# Editing a minibinder against a Bacteroidota cupin domain protein

The target was a cupin domain protein from Bacteroidota.

Target sequence: MKKVLIVITLLFCIVSCQKNKTEDVIFTKGTKAPNIHHTGDVWLNRISEADSTFNYNIVVASFEPNAKLDWHVHPDGQQLLIIEGTGYYQERGKPVQILQKGDVVKSLPGVEHWHSSTPNTKCTYLAIYGGAPTKWLEKLTDQEYKDIEP

Starting minibinder: SEEERVRELLRRARRVIRRMRRRRRRRGRRSEEEDEDFEEAEELIEELIEEGNLSEATFYLEQLIQFLKDYISAKEAKEFLNLLQ

A model of the two together, with the target as the first chain:
Amino acid sequence: MKKVLIVITLLFCIVSCQKNKTEDVIFTKGTKAPNIHHTGDVWLNRISEADSTFNYNIVVASFEPNAKLDWHVHPDGQQLLIIEGTGYYQERGKPVQILQKGDVVKSLPGVEHWHSSTPNTKCTYLAIYGGAPTKWLEKLTDQEYKDIEP
Amino acid sequence: SEEERVRELLRRARRVIRRMRRRRRRRGRRSEEEDEDFEEAEELIEELIEEGNLSEATFYLEQLIQFLKDYISAKEAKEFLNLLQ
């Protein structure tokens, strides 16, 4: 009686955890962005657009494996939160950072940077950046992306 | 109207793209990949306009226009330097 009840309770917890894990995606992928300023597949869910009261954008950016942005600047700065997966982030002249779920990165105004997924993993970013238009620079080279080690 | 303005900007962007395609045909195969990227952007923007989602249409159109400005400017400068040699 007790052993059977414990097994049933454990099975219910396992199923609930699996179901919650697969159904806990809070944000949809949104729109597949055309490959104008990036390589690979990137999906954007533009949750909130900057306006005169809340002069910052909130975007969920979903990177398929091997997807990377061109070098760019957010003139008003940016905060990046990694909400799923593993990604790379680099500022011009500094080493690459390998980012994990729960990490936060802050790009100061004027700082040239890029970010990506890894060759083998997805990465989902929650991006918060000011209303000034992104300044896009050169495409990330294969060499810059390929030689990154954990 | 806002829709008419967005459609006019898209038409201007398409004209610039056509000019770039003519210039690139002398430069090789990489132009085919860029043509596919432009076609995807144009199709998405058209779809968003037709859905009445002018905010999203404007977002992707501005990204496309920014790319075209930088691309053309760099290419034109390079061509002038070559002519001076």
């Amino acid at each position: 009686m007790k052993k059977v009840l414990i097994v049933i309770t454990l099975l219910f917890c396992i199923v609930s955890c699996q179901k919650n894990k697969t159904e806990d995606v809070i944000f949809t992928k949104g729109t597949k962005a055309p490959n104008i300023h990036h390589t690979g597949d990137v999906w954007l869910n533009r949750i909130s657009e900057a306006d005169s009261t809340f002069n910052y954008n909130i975007v969920v950016a979903s990177f398929e494996p091997n997807a990377k942005l061109d070098w760019h600047v957010h003139p008003d700065g940016q905060q990046l939160l990694i909400i799923e997966g593993t990604g790379y982030y680099q500022e011009r002249g500094k080493p690459v950072q390998i980012l994990q779920k729960g990490d936060v990165v802050k790009s100061l105004p004027g700082v040239e940077h890029w970010h990506s997924s890894t060759p083998n993993t997805k990465c989902t970013y929650l991006a918060i950046y000011g209303g000034a238009p992104t300044k896009w620079l050169e495409k990330l080279t294969d060499q810059e992306y390929k030689d990154i080690e954990p | 109207s806002e829709e008419e303005r967005v459609r006019e900007l898209l038409r201007r962007a398409r004209r610039v793209i056509r000019r770039m395609r003519r210039r690139r045909r002398r430069r090789g195969r990489r132009s085919e990949e860029e043509d596919e990227d432009f076609e995807e952007a144009e199709e998405l923007i058209e779809e968003l306009i037709e859905e009445g989602n002018l905010s999203e249409a404007t977002f992707y159109l501005e990204q496309l226009i920014q790319f075209l400005k930088d691309y053309i400017s760099a290419k034109e400068a390079k061509e002038f330097l070559n002519l001076l040699q």

All structures and binding outcomes here were computed, and none was measured experimentally.

## 1. F38Y and E40N

F38Y with E40N seemed to diminish predicted affinity sharply. In binder helix 2, F38 had rested against target I36, while E40 only grazed target K32 and N35. The variant could not be placed reliably. An added hydroxyl may have suited the nonpolar isoleucine poorly, though the edits were not separated. The starting sequence remained the working design.

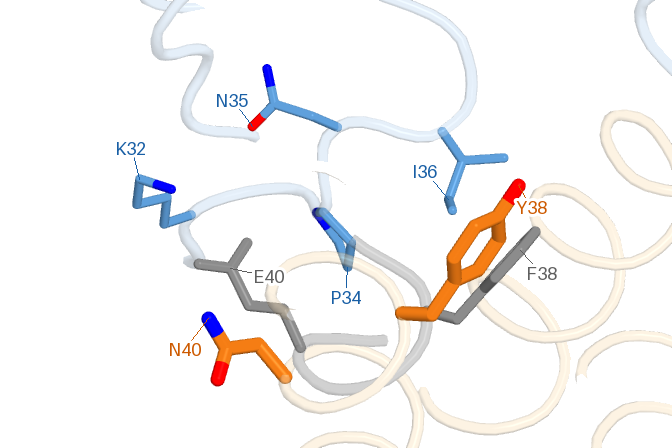
F38Y and E40N overlaid on the earlier pose near target K32, P34, N35 and I36, with old side chains gray, new ones orange and target residues blue. These views use one predicted model apiece and draw its polar contacts as dashes; the discussion ignores those that don't recur across predictions.

## 2. R30F and L44F

The computed binding call for R30F with L44F was a large loss, and neither was kept. Binder R30 sat in a loop without lasting target contact, whereas binder L44, in helix 2, lay against target T31 and P34. No dependable binding geometry emerged. A rigid phenyl ring may have fitted that patch less well than leucine.

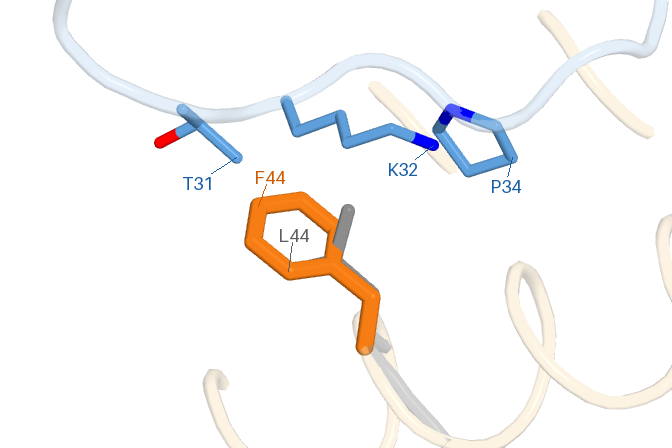
Binder L44F overlaid on the earlier pose beside target T31, K32 and P34.

## 3. L64G and Q66F

The binder with L64G and Q66F was predicted to underperform the working design badly and was dropped. In helix 3, L64 had brushed target I36, and Q66 had hydrogen-bonded to the target T134 backbone while leaning on target W136. The new contacts were uncertain. Phenylalanine cannot make that side-chain bond, and glycine tends to destabilize helices, so either edit could have hurt.

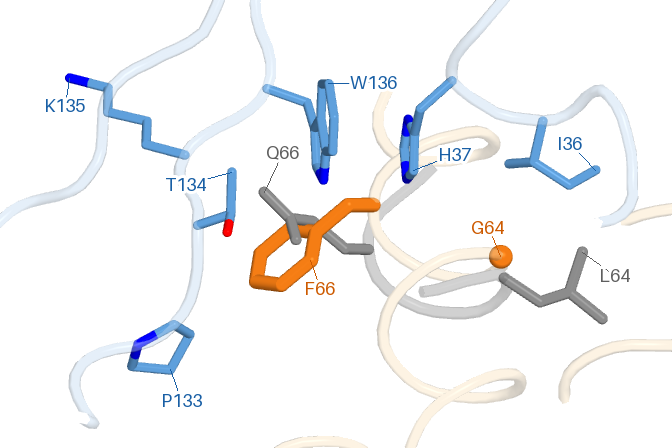
L64G and Q66F superposed on the earlier pose near target I36, H37, T134 and W136.

## 4. A41F and F59W

The A41F, F59W variant was modelled as a much weaker binder than the working design. Binder A41, in helix 2, had nestled against target P34 and I36, and F59, in helix 3, against target L44 and R46. Both edits added bulk where the surfaces already met, which suggested crowding, but no trustworthy pose was available to confirm it. Both were discarded.

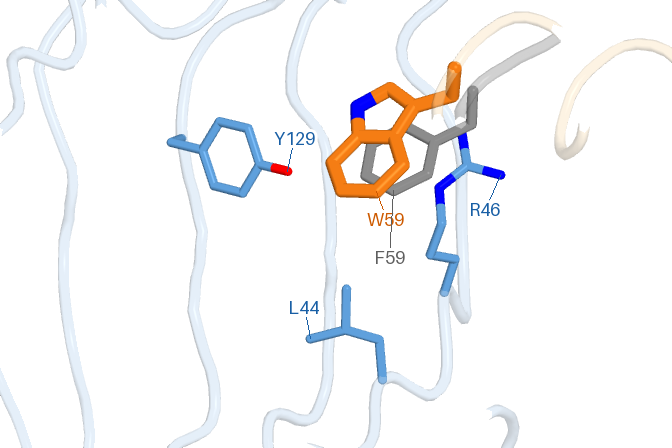
F59W superposed on the earlier pose beside target L44, R46 and Y129.

## 5. E56A and F59M

E56A with F59M rendered the binder far less potent in predicted binding, and the pair was set aside. Both helix 3 residues had touched target R46, E56 through a salt bridge, and F59 had also met target L44. The variant's placement was unresolved. Removing the negative charge and the aromatic face together probably left the arginine without a good partner.

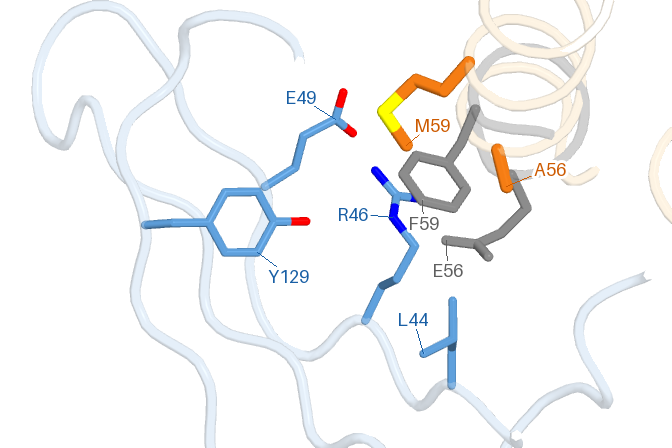
E56A and F59M laid onto the earlier pose near target L44, R46, E49 and Y129.

## 6. F59D and F67S

F59D with F67S appeared to cut modelled affinity severely, so the working design stood. These helix 3 rings had covered separate patches, F59 at target L44 and R46, and F67 at target I36 and H37. No convincing complex formed. Although aspartate can pair with arginine, the combined loss of nonpolar surface may have outweighed any such attraction.

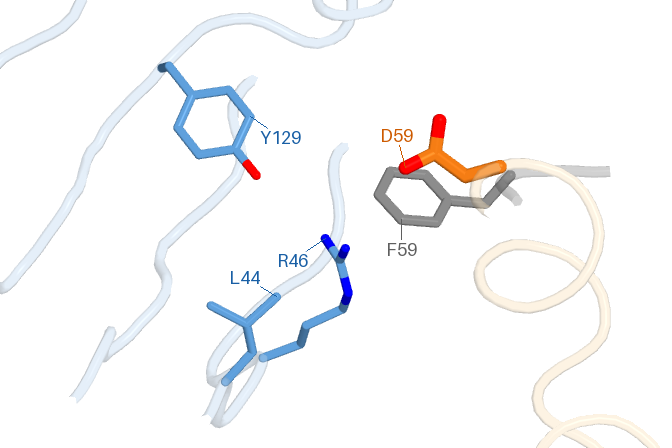
F59D beside target L44, R46 and Y129.

## 7. S55A and E56G

The prediction for S55A with E56G was a heavy loss of binding, and neither was retained. In helix 3, S55 had hydrogen-bonded to target E49, and E56 had paired with target R46. The variant had no reliable pose. Neither replacement could supply those side-chain interactions, and glycine may also have loosened the helix.

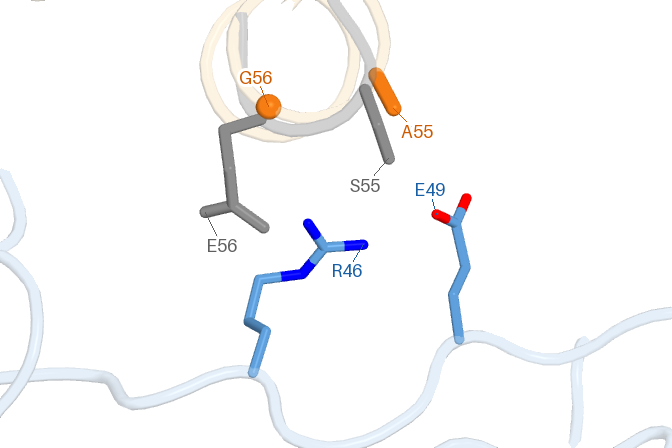
S55A and E56G overlaid on the earlier pose beside target R46 and E49.

## 8. E56A and F67Y

The binder with E56A and F67Y fell short of the working design in predicted binding and was not kept. In helix 3, A56 lost the salt bridge and only skimmed target R46 and E49, while Y67 preserved the packing against target I36 and H37.

Elsewhere, binder Q66 gained contact with target K135 and a hydrogen bond to the target W136 backbone, and binder Y60 left target T31. The missing salt bridge seemed the likeliest cost, though E56A was not tested alone.

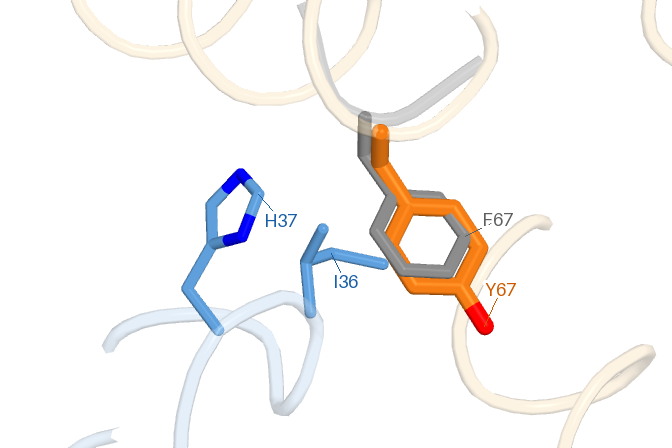
F67Y beside target I36 and H37.

## 9. D37E and S55I

The D37E, S55I variant was computed to be a far weaker binder and was rejected. D37, in helix 2, had lain against target N35, and S55, in helix 3, had bonded to target E49. The new arrangement could not be established. Glutamate kept the charge but lengthened the side chain, and isoleucine put a branched hydrocarbon near an acid; either may have fitted poorly.

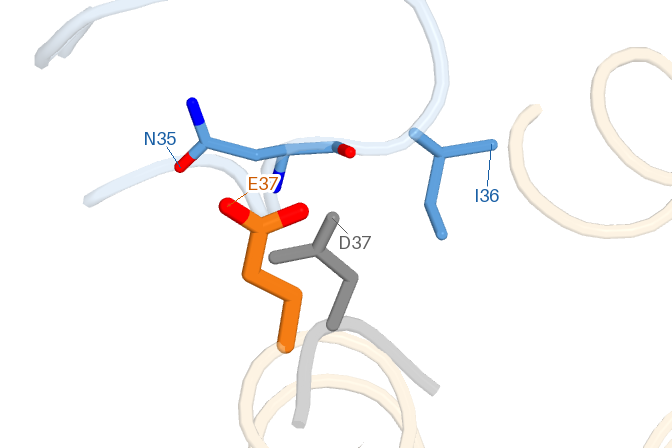
D37E laid onto the earlier pose near target N35 and I36.

## 10. E40Y and F59S

E40Y with F59S left the binder much less able to bind in the prediction, and both were dropped. E40, in helix 2, had made only glancing contact with target K32 and N35. With no credible pose to inspect, suspicion fell more on helix 3, where serine was probably too small to replace F59 against target L44 and R46.

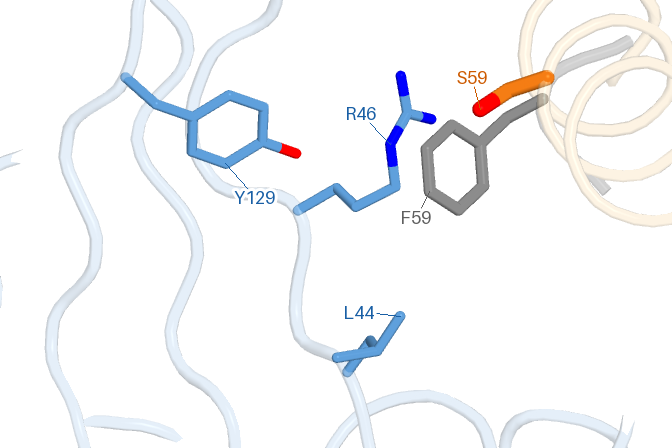
F59S superposed on the earlier pose near target L44, R46 and Y129.

## 11. D37N and L81E

D37N with L81E seemed to enhance predicted affinity, and both entered the working design. In helix 2, N37 kept the aspartate's packing against target N35 and added a hydrogen bond to that residue's backbone. Binder Q63 also gained a hydrogen bond to target W136.

Asparagine is about the size of aspartate but can donate hydrogen bonds as well as accept them, which plausibly suited the target backbone. Position 81, in helix 4, had no persistent target contact before or after, although an indirect contribution could not be excluded.

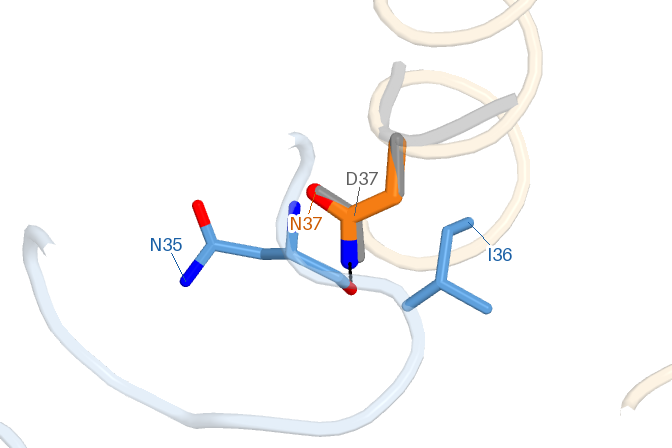
D37N beside target N35 and I36.

## 12. A41Y and F67H

The modelled binding call for A41Y with F67H was a steep loss against the new working design, which stayed unchanged. A41, in helix 2, had sat against target P34 and I36, and F67, in helix 3, against target I36 and H37. The variant found no well-defined position. Tyrosine may have been too large for the alanine's space, while the histidine's share remained unknown.

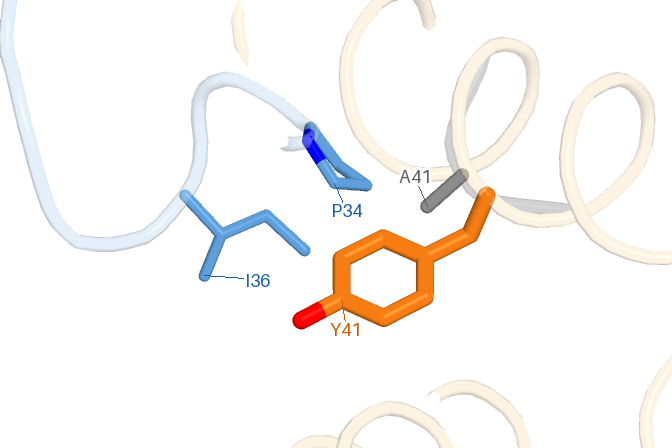
A41Y beside target P34 and I36.

## 13. A41T and S55A

The binder with A41T and S55A trailed the working design by a wide margin in computed binding and was discarded. In helix 2, T41 still met target P34 but lost the alanine's contact with target I36. In helix 3, A55 gave up the hydrogen bond to target E49 and scarcely reached it, and Y60 lost target T31. Even a small branch at position 41 may have disturbed the fit, but the missing serine hydroxyl could also have mattered.

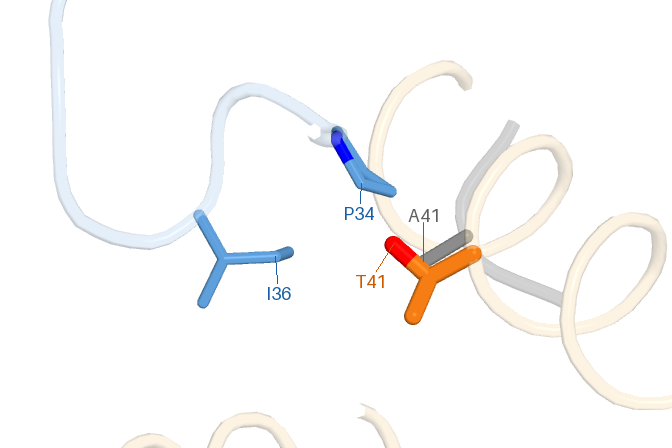
A41T near target P34 and I36.

## 14. Y60L and F67N

The Y60L, F67N variant was predicted to bind far more weakly than the working design and went no further. In helix 3, Y60 had spread over target T31, A33 and P34, and F67 over target I36 and H37. The replacements' contacts could not be assigned. Losing both rings probably reduced coverage of this target loop.

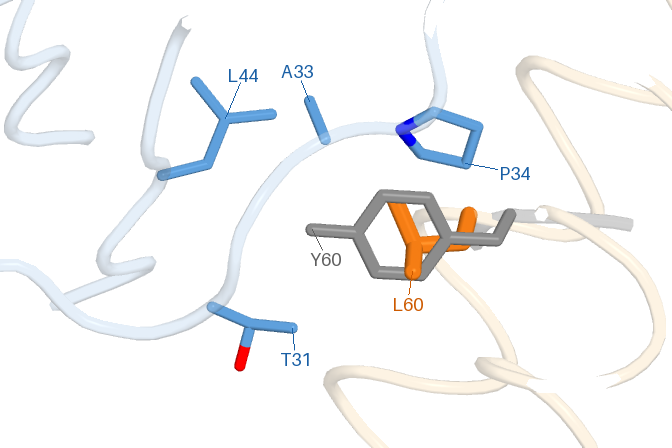
Y60L beside target T31, A33, P34 and L44.

## 15. Y60L and Q63L

Y60L with Q63L made the binder's expected hold on the target much weaker, and neither was adopted. The pair again removed the ring lying over target T31, A33 and P34. Q63, also in helix 3, had packed against target H37, shared a backbone-mediated hydrogen bond with it, and bonded to target W136. No secure pose resulted. Leucine offered neither a broad ring nor a polar amide, so both edits may have contributed.

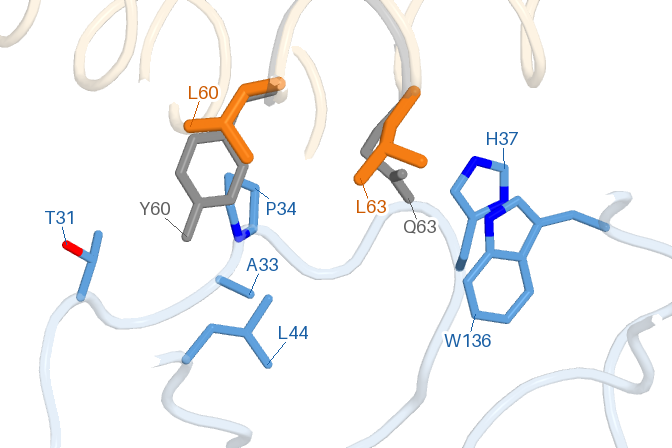
Y60L and Q63L overlaid on the earlier pose near target T31, A33, P34, H37 and W136.

## 16. Q63E and L64R

Q63E with L64R appeared to reduce computed affinity greatly, and the working design was retained. In helix 3, Q63 had linked target H37 and W136, while L64 lightly touched target I36. The variant's binding mode was uncertain. Glutamate lacks the amide's hydrogen-bond donor, and arginine brought charge toward a nonpolar side chain, either of which could have been costly.

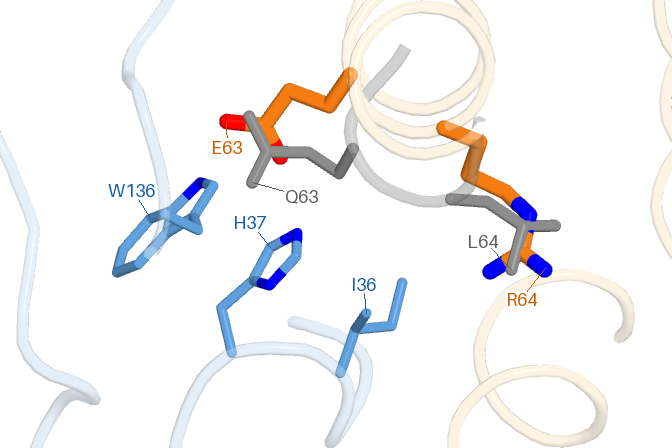
Q63E and L64R beside target I36, H37 and W136.

## 17. R21K and F67K

The predicted binding call for R21K with F67K was a gain, and both joined the working design. In helix 3, K67 preserved the phenylalanine's packing against target I36 and H37 and added a hydrogen bond to the I36 backbone.

Lysine's long hydrocarbon stem apparently stood in for the ring while its amine reached the backbone. Serine, tyrosine, histidine and asparagine lack that flexible reach, though each had been tried with a different second edit. Position 21, in helix 1, made no sustained target contact in either form, and its effect was not isolated.

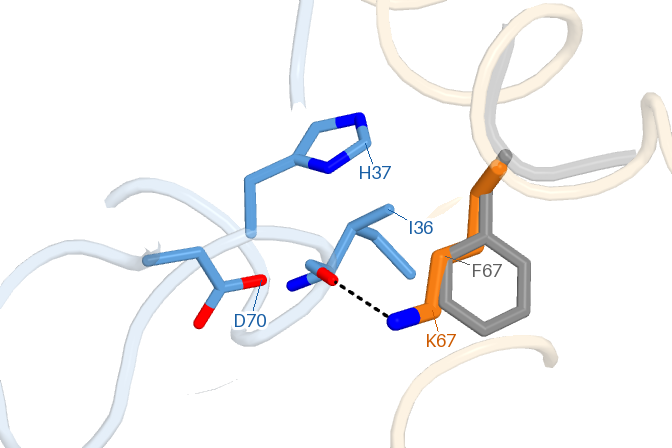
F67K beside target I36, H37 and D70.

## 18. L44H and E56D

The binder with L44H and E56D was predicted to underperform the working design and was not carried forward. In helix 2, H44 kept the leucine's contact with target P34 but traded target T31 for packing and a backbone hydrogen bond at target K32. In helix 3, D56 kept the salt bridge to target R46 but shifted its packing to target T31, to which it also hydrogen-bonded.

Binder L48 gained contact with target T31, and binder S55 gained hydrogen bonds to target R46. However, binder F38 left target I36, binder F59 left target L44, and binder Q63 lost its backbone-mediated bond with target H37. The new polar contacts seemed to have come at the expense of the established fit.

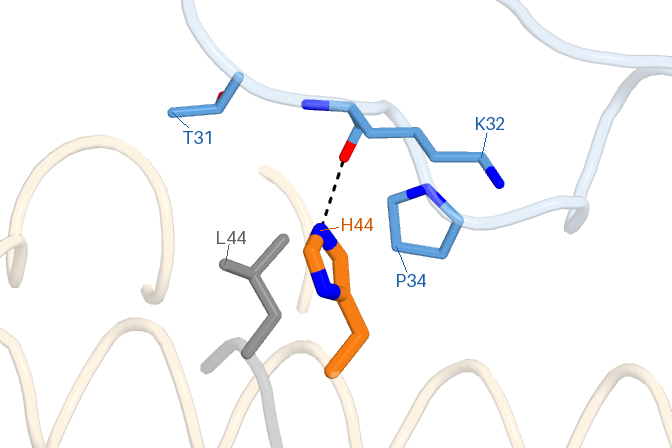
Binder L44H beside target T31, K32 and P34.

## The final design

The best design was design 17, which carried R21K, D37N, F67K and L81E. It was predicted to bind far better than the starting minibinder, and its interface was modelled with confidence.

Final sequence: SEEERVRELLRRARRVIRRMKRRRRRRGRRSEEEDENFEEAEELIEELIEEGNLSEATFYLEQLIQKLKDYISAKEAKEFENLLQ

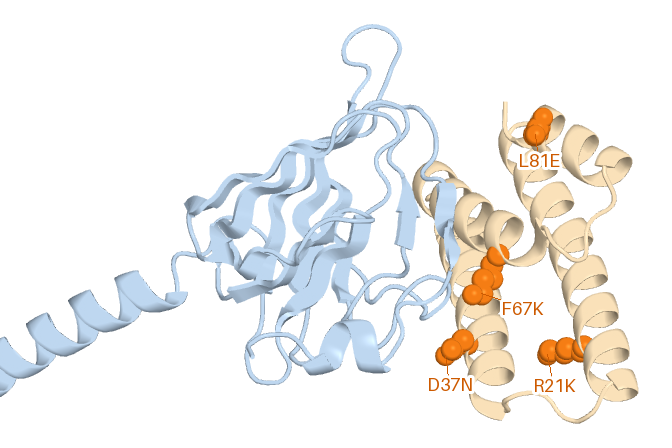
The whole final complex, with the target pale blue, the binder pale orange and side chains that differ from the start as orange spheres.

## What the target wanted from a binder

The predictions favored binder helices 2 and 3 lying closely along the target loop from T31 to H37, with helix 3 also reaching target L44, R46 and T134 to W136. Because edits came in pairs, preferences at single positions remained inferences.

Both predicted gains kept existing packing while adding a hydrogen bond to the loop's backbone. This pointed to a short amide at binder position 37, facing target N35, and a long, flexible donor at 67, facing target I36.

Along the same loop, the predictions favored phenylalanine at binder position 38, a small alanine at 41, leucine at 44 and an aromatic ring at 60. Target R46 was best served by glutamate at binder position 56 and phenylalanine at 59. Glutamines at binder positions 63 and 66 supplied polar links to target H37, T134 and W136. Serine at binder position 55 was less certain: every design replacing it fared much worse, yet its bond to target E49 was not among the final contacts.

The predictions argued against added bulk at binder position 41, replacement of the rings at 59 and 60, loss of the acid at 56 or the amides at 63 and 66, glycine in helix 3, and new hydrogen bonds gained by giving up established packing.